Target, a fibronectin type III domain-containing protein from Nitrosopumilus: MLFTLVVILNFDDVHAQPLQEVNADVIEFDGTFATVKISWNDNGASYYKVGCVSCMPNLSDTTTENLMVLANVASFADGNALLYVIAYDDADEIISAKQVMVKLK

Starting binder, a 117-residue nanobody: QWQLVESGGGLVQAGGSLRLSCTASGFTSRLYLMGWYRQTAGNEREWVAFIDFDDEPYYADSVKGRFTISRDNAKNTVYLQMNSLKPEDTAVYYCAAFDLRRESFSWGQGTPVTVSS

Computed backbone of the complex, before any changes:
């Protein structure tokens, strides 16, 4: 299980609520692709994007909820998958982003 | 548009240390993940380590405990401290940046590292 500590590197947006408690749980894995549930704190964003750095091609989707089930997640060669969550305000500005690593195999 | 310049590679004996640097320029945003990949001849690039913009580090299992990634955001520079080097660490090391908004990688030219037994 990965724990992510959110550290704010820049306070340009002094009202930003950082993403915290980002968790990833593998629901299914077929040996190549996983279905992963990603969840996070409600940080007051207008919407979120969840994506996969380790995937080829890259994949992402958006939601207004504080969780997403992402299908077809692939890992790096060592079996680790890298996912990210981006929080957007109502002006489409990014107010926080966090990533989570999850072992698939 | 993005330029990533690596330095610090070279020849080192097993058990030794090297520190790689990667300086980024041309970025218009700080919304990126920076990291290191490595490649041996005939193989795909292997992820090694990366650091998010909150300075949280992530490591491949093969380097955990031996390599440390860090970043100096004022200089747009990422470092990879490589300790306890083994011959299997021999590769060309590439700096990489993943732009979260564009969802795409930018790559440096690579810096060769050779670890002799």
């Amino acid at each position: 299980m990965l724990f992510t500590l959110v550290v704010i590197l820049n306070f340009d947006d002094v009202h930003a609520q950082p993403l915290q408690e980002v968790n990833a749980d593998v629901i299914e894995f077929d040996g190549t692709f996983a279905t992963v549930k990603i969840s996070w704190n409600d940080n007051g964003a207008s919407y979120y994007k969840v994506g996969c750095v380790s995937c080829m091609p890259n994949l992402s989707d958006t939601t207004t909820e504080n969780l997403m089930v992402l299908a077809n997640v692939a890992s790096f060669a060592d079996g680790n998958a890298l996912l990210y969550v981006i929080a957007y305000d109502d002006a489409d500005e990014i107010i926080s982003a966090k990533q989570v690593m999850v072992k698939l195999k | 548009q993005w330029q990533l310049v690596e330095s610090g590679g070279g020849l080192v004996q097993a058990g030794g240390s090297l520190r790689l640097s990667c300086t980024a320029s041309g970025f218009t945003s700080r919304l990126y993940l920076m990291g290191w990949y490595r490649q041996t001849a005939g193989n795909e690039r292997e992820w090694v380590a990366f650091i998010d913009f909150d300075d949280e580090p992530y490591y491949a299992d093969s380097v955990k405990g031996r390599f440390t990634i860090s970043r100096d955001n004022a200089k747009n520079t990422v470092y990879l401290q490589m300790n306890s080097l083994k011959p299997e660490d021999t590769a060309v090391y590439y700096c990489a940046a993943f732009d979260l908004r564009r969802e795409s990688f930018s790559w440096g030219q690579g810096t060769p590292v050779t670890v002799s037994s």

The site is a face of target strands and adjoining loops. Target V53, F76, L82, Y84 and M101 offer a largely hydrophobic surface, accompanied by polar Q99 and charged residues such as K49, E93 and K98. Numbering runs sequentially along each chain and follows no antibody scheme. All structures are predicted, and every outcome is computed from them, not measured.

Round 1 makes the edit D52S in CDR2, where the aspartate forms a salt bridge with target K98 and rests against Q99. The result is a large predicted gain, and the variant becomes the running best. The serine only grazes target Q99, but binder L33, F50 and Y58 pick up contacts with target V53, F76 and L82, respectively. A small, neutral residue may let its neighbours settle onto the hydrophobic surface.

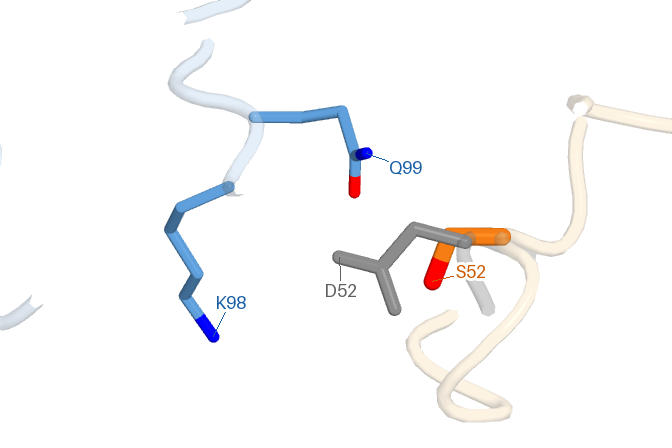
D52S beside target K98 and Q99, with the old side chain gray, the new one orange and target residues blue. Throughout, dashed lines are the polar contacts of just the one model drawn; the text counts only contacts that most of the models share.

Round 2 combines L33R in CDR1 with D54R in CDR2. The leucine lies against target V53 and Q99, and the aspartate pairs with target K98. A large predicted loss follows. The variant cannot be placed reliably, so its contacts are unknown. Charge beside target V53 and repulsion from K98 are both plausible costs.

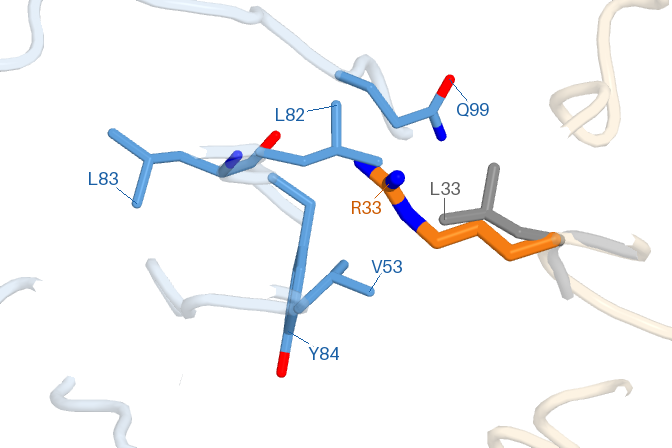
L33R laid onto the earlier pose, near target V53, L82, Y84 and Q99.

Round 3 tests F50N in CDR2, replacing a ring that contacts target V53 and F76. The predicted loss is large. The asparagine touches target L82 instead, and binder L33 loses target V53. A small polar amide probably covers this hydrophobic patch poorly.

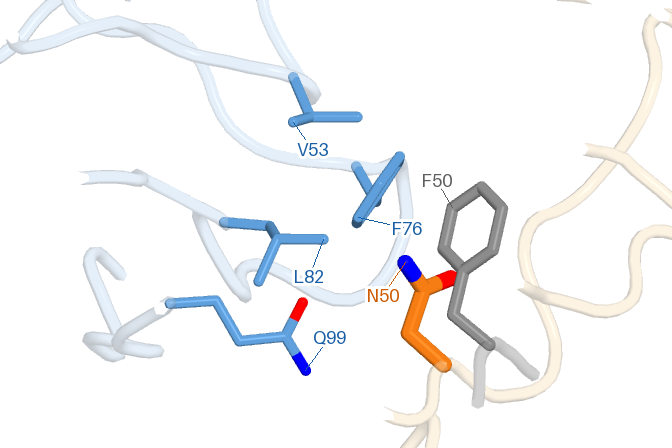
F50N among target V53, F76, L82 and Q99.

Round 4 pairs L33W with E103H in CDR3. The leucine touches target V53 and Q99, while the glutamate makes a salt bridge to target K49 and hydrogen bonds to S60 and Y84. Together the edits give a large predicted loss. The tryptophan keeps the leucine's partners and adds target Y84; the histidine hydrogen-bonds to target K49 and Y84 but lacks the salt bridge and the bond to S60. Crowding, the missing charge or both could be responsible.

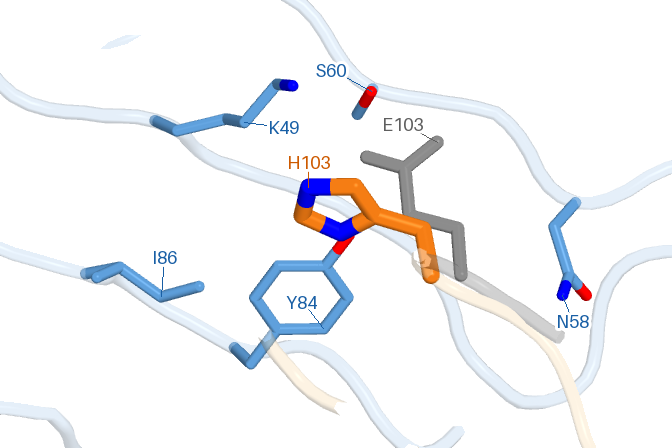
E103H with target K49, N58, S60, Y84 and I86.

Round 5 introduces P57T in CDR2, at a proline with no stable target contact. It yields a predicted gain and joins D52S in the running best. The threonine makes no lasting contact either, although binder F50 now meets target L82 and binder E103 leans on target Y84. The effect seems indirect, perhaps through a less constrained backbone.

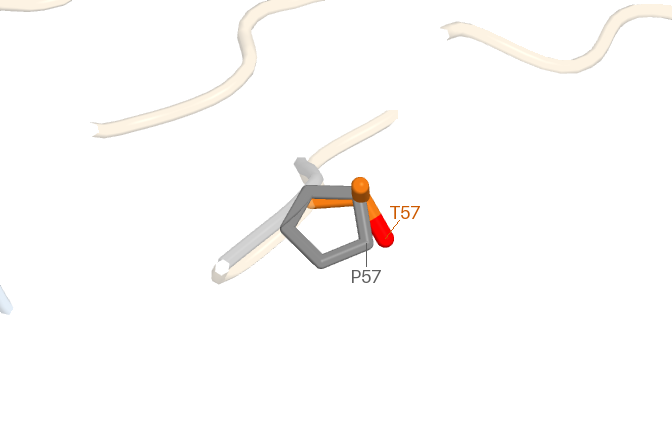
P57T, with no target residue close enough to be drawn.

Round 6 tries F50V, where the ring now spans target V53, F76 and L82. This brings a large predicted loss. Of those partners the valine reaches only L82, and binder L33 again loses target V53. Taken with F50N, this suggests that the position needs a large side chain and that hydrophobicity alone is insufficient.

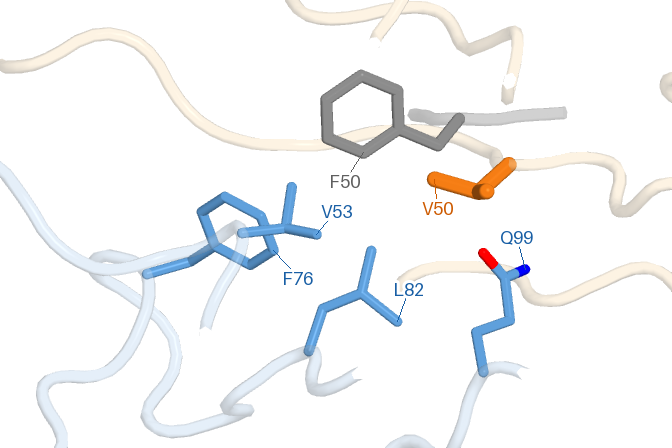
F50V among target V53, F76, L82 and Q99.

In round 7 the edit is Y58Q in CDR2. The tyrosine hydrogen-bonds to target Q99 and lies against Q99 and M101. The variant shows a large predicted loss. The glutamine scarcely reaches target Q99, the pose shifts, and binder L33, W47 and F50 lose hydrophobic contacts. The ring likely helps hold the nanobody in register.

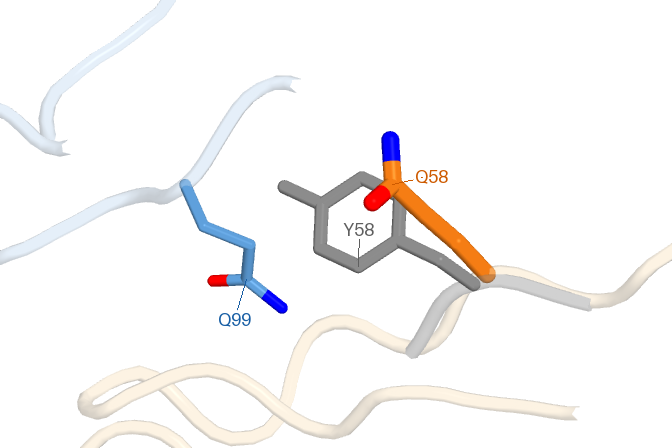
Y58Q near target Q99, with the old binder laid onto the new pose.

Round 8 makes F105D in CDR3, where the phenylalanine sits against target V53. The outcome is a predicted loss. The aspartate only brushes target N58, and binder E103 loses its contacts with target Y84. A carboxylate is probably a poor partner for the valine and may disturb the nearby glutamate.

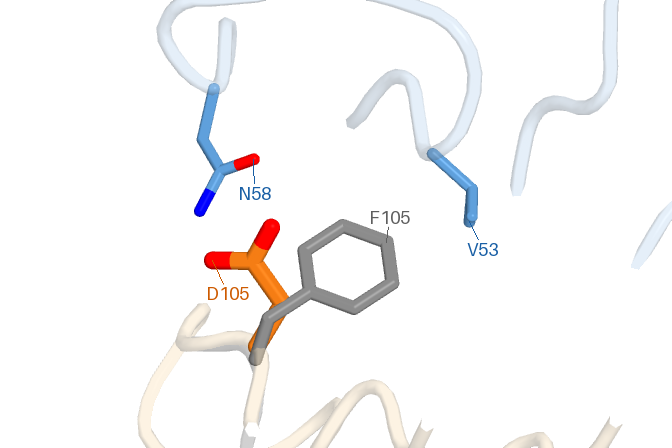
F105D near target V53 and N58.

Round 9 tests L100K in CDR3, at a leucine resting on target Y84. A large predicted loss results. In a different pose, the lysine forms a salt bridge with target E93, hydrogen-bonds to the backbone of D92 and touches I94. These contacts apparently do not make up for abandoning the original arrangement around target Y84.

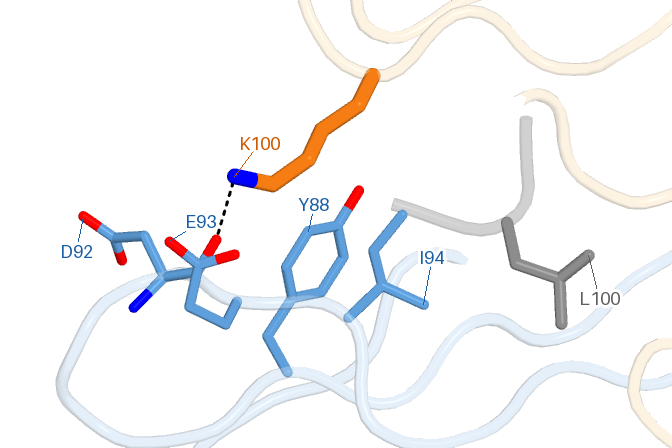
L100K near target Y88, D92, E93 and I94, with the old binder laid onto the new pose.

Round 10 combines E56S in CDR2 with F98N in CDR3. The glutamate pairs with target K98, and the phenylalanine contacts target V53 and Y84. The pair produces a large predicted loss. The serine is left barely in reach of target K98, and the asparagine barely in reach of target V53. Either the lost salt bridge or the lost aromatic packing could explain the result.

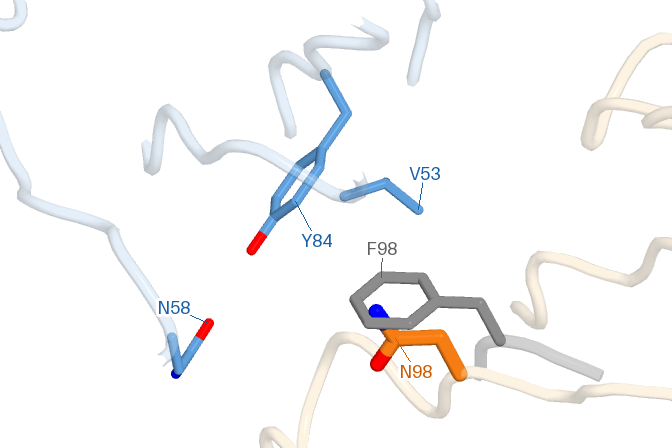
F98N with target V53, N58 and Y84.

Round 11 introduces F53Y in CDR2, where the ring lies on target A97. The prediction is essentially unchanged, and the edit is not kept. The tyrosine preserves that contact and adds a hydrogen bond to the same residue's backbone, which may simply replace a bond to water.

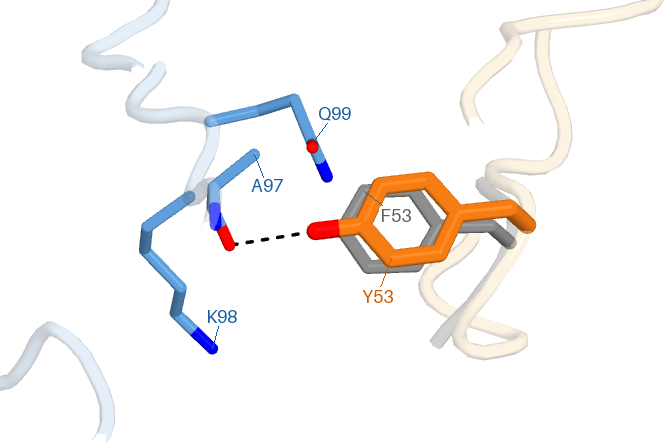
F53Y beside target A97, K98 and Q99.

Round 12 pairs L31F in CDR1 with R102T in CDR3. The leucine touches target I94 and A97, while the arginine has no consistent target partner. A predicted gain carries both edits into the running best. The phenylalanine lies against target I94 and S96, the threonine finds no steady partner, and binder D54 and Y58 lose hydrogen bonds to target Q99. The ring may fit better, or removing a positive charge may help, but neither edit is tested alone.

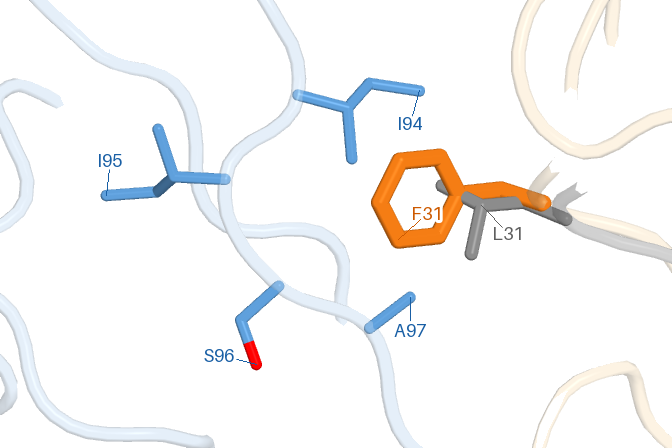
L31F beside target I94, I95, S96 and A97.

Round 13 tries F53N, removing the ring that contacts target A97. The predicted outcome is level with the running best, which keeps its phenylalanine. The asparagine makes no persistent target contact. Since tyrosine is also neutral here, this side chain appears to contribute little.

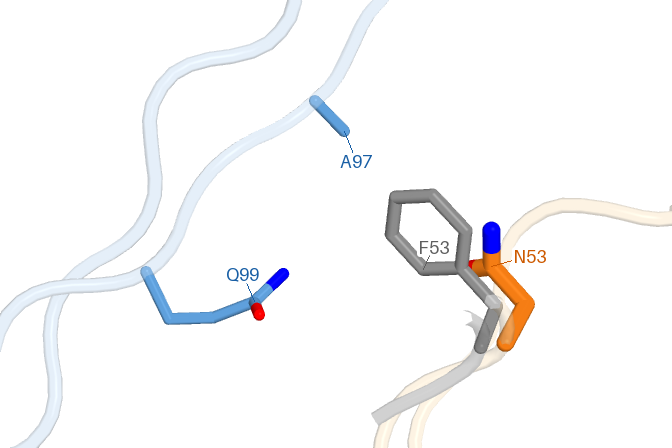
F53N near target A97 and Q99.

Round 14 combines E103V with F105W. The glutamate has its salt bridge to target K49 and hydrogen bonds to S60 and Y84, and the phenylalanine now rests on target M56. The combination registers a predicted loss. The valine touches target N58 and bonds to it through the binder backbone, while the tryptophan meets target V53. Loss of the polar network is a likely cause, though this round cannot separate the edits.

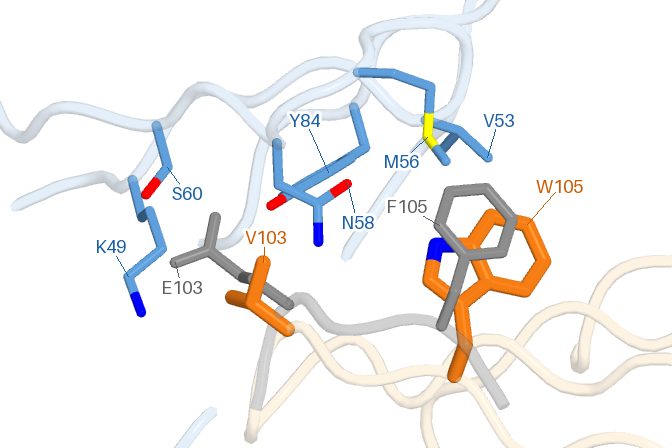
E103V and F105W with target K49, V53, M56, N58, S60 and Y84.

Round 15 makes E103V alone, replacing the same glutamate that links target K49, S60 and Y84. This too is a predicted loss. The valine again engages only target N58. The edit is therefore costly by itself, probably because a nonpolar side chain can supply neither the charge nor the hydrogen bonds.

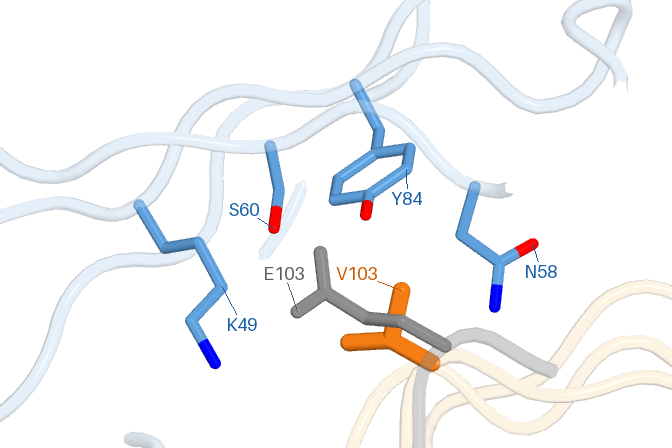
E103V with target K49, N58, S60 and Y84.

Round 16 pairs E103Y with F105W, starting from the glutamate on target K49, S60 and Y84 and the phenylalanine on target M56. A predicted loss leaves the running best in place. The tyrosine lies along target K49 and hydrogen-bonds to Y88, and the tryptophan contacts target V53. Like histidine and valine, tyrosine gives up the salt bridge and the bond to target S60, which suggests that the carboxylate matters.

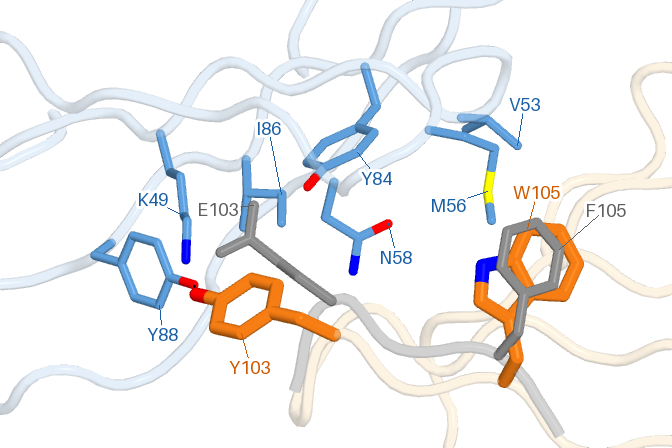
E103Y and F105W with target K49, V53, M56, Y84 and Y88.

The best design overall comes from round 12 and carries L31F, D52S, P57T and R102T. It shows a large predicted gain over the start, and its interface is modelled with confidence.

Final sequence: QWQLVESGGGLVQAGGSLRLSCTASGFTSRFYLMGWYRQTAGNEREWVAFISFDDETYYADSVKGRFTISRDNAKNTVYLQMNSLKPEDTAVYYCAAFDLRTESFSWGQGTPVTVSS

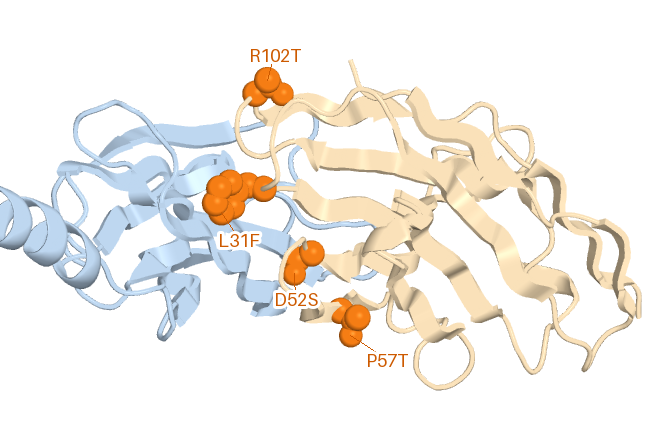
The whole final complex, with the target pale blue, the binder pale orange and the side chains that differ from the start as orange spheres.

Against this target, the predictions favor a binder that covers the hydrophobic face with aromatic rings and leucines. The clearest cases are binder F50 on target V53, F76 and L82, binder Y58 on target L82, Q99 and M101, binder L100 on target Y84 and I86, and binder F105 near target V53 and M56. Binder L33 and F98 also cover target V53, although they are changed only in paired edits, and framework W47 contacts target F76 and M101 but is untested.

Around this core, the predictions favor acidic residues facing the target's lysines. The best supported is binder E103, which links target K49, S60 and Y84; support for binder D54 and E56 at target K98 comes only from paired edits. The binder fares better with serine than aspartate at 52, with threonine than proline at 57, and with F31 and T102 together, while position 53 tolerates both aromatic and polar side chains. The changes to avoid are shrinking the core rings, putting charge at the core's hydrophobic positions and giving up the carboxylate at 103.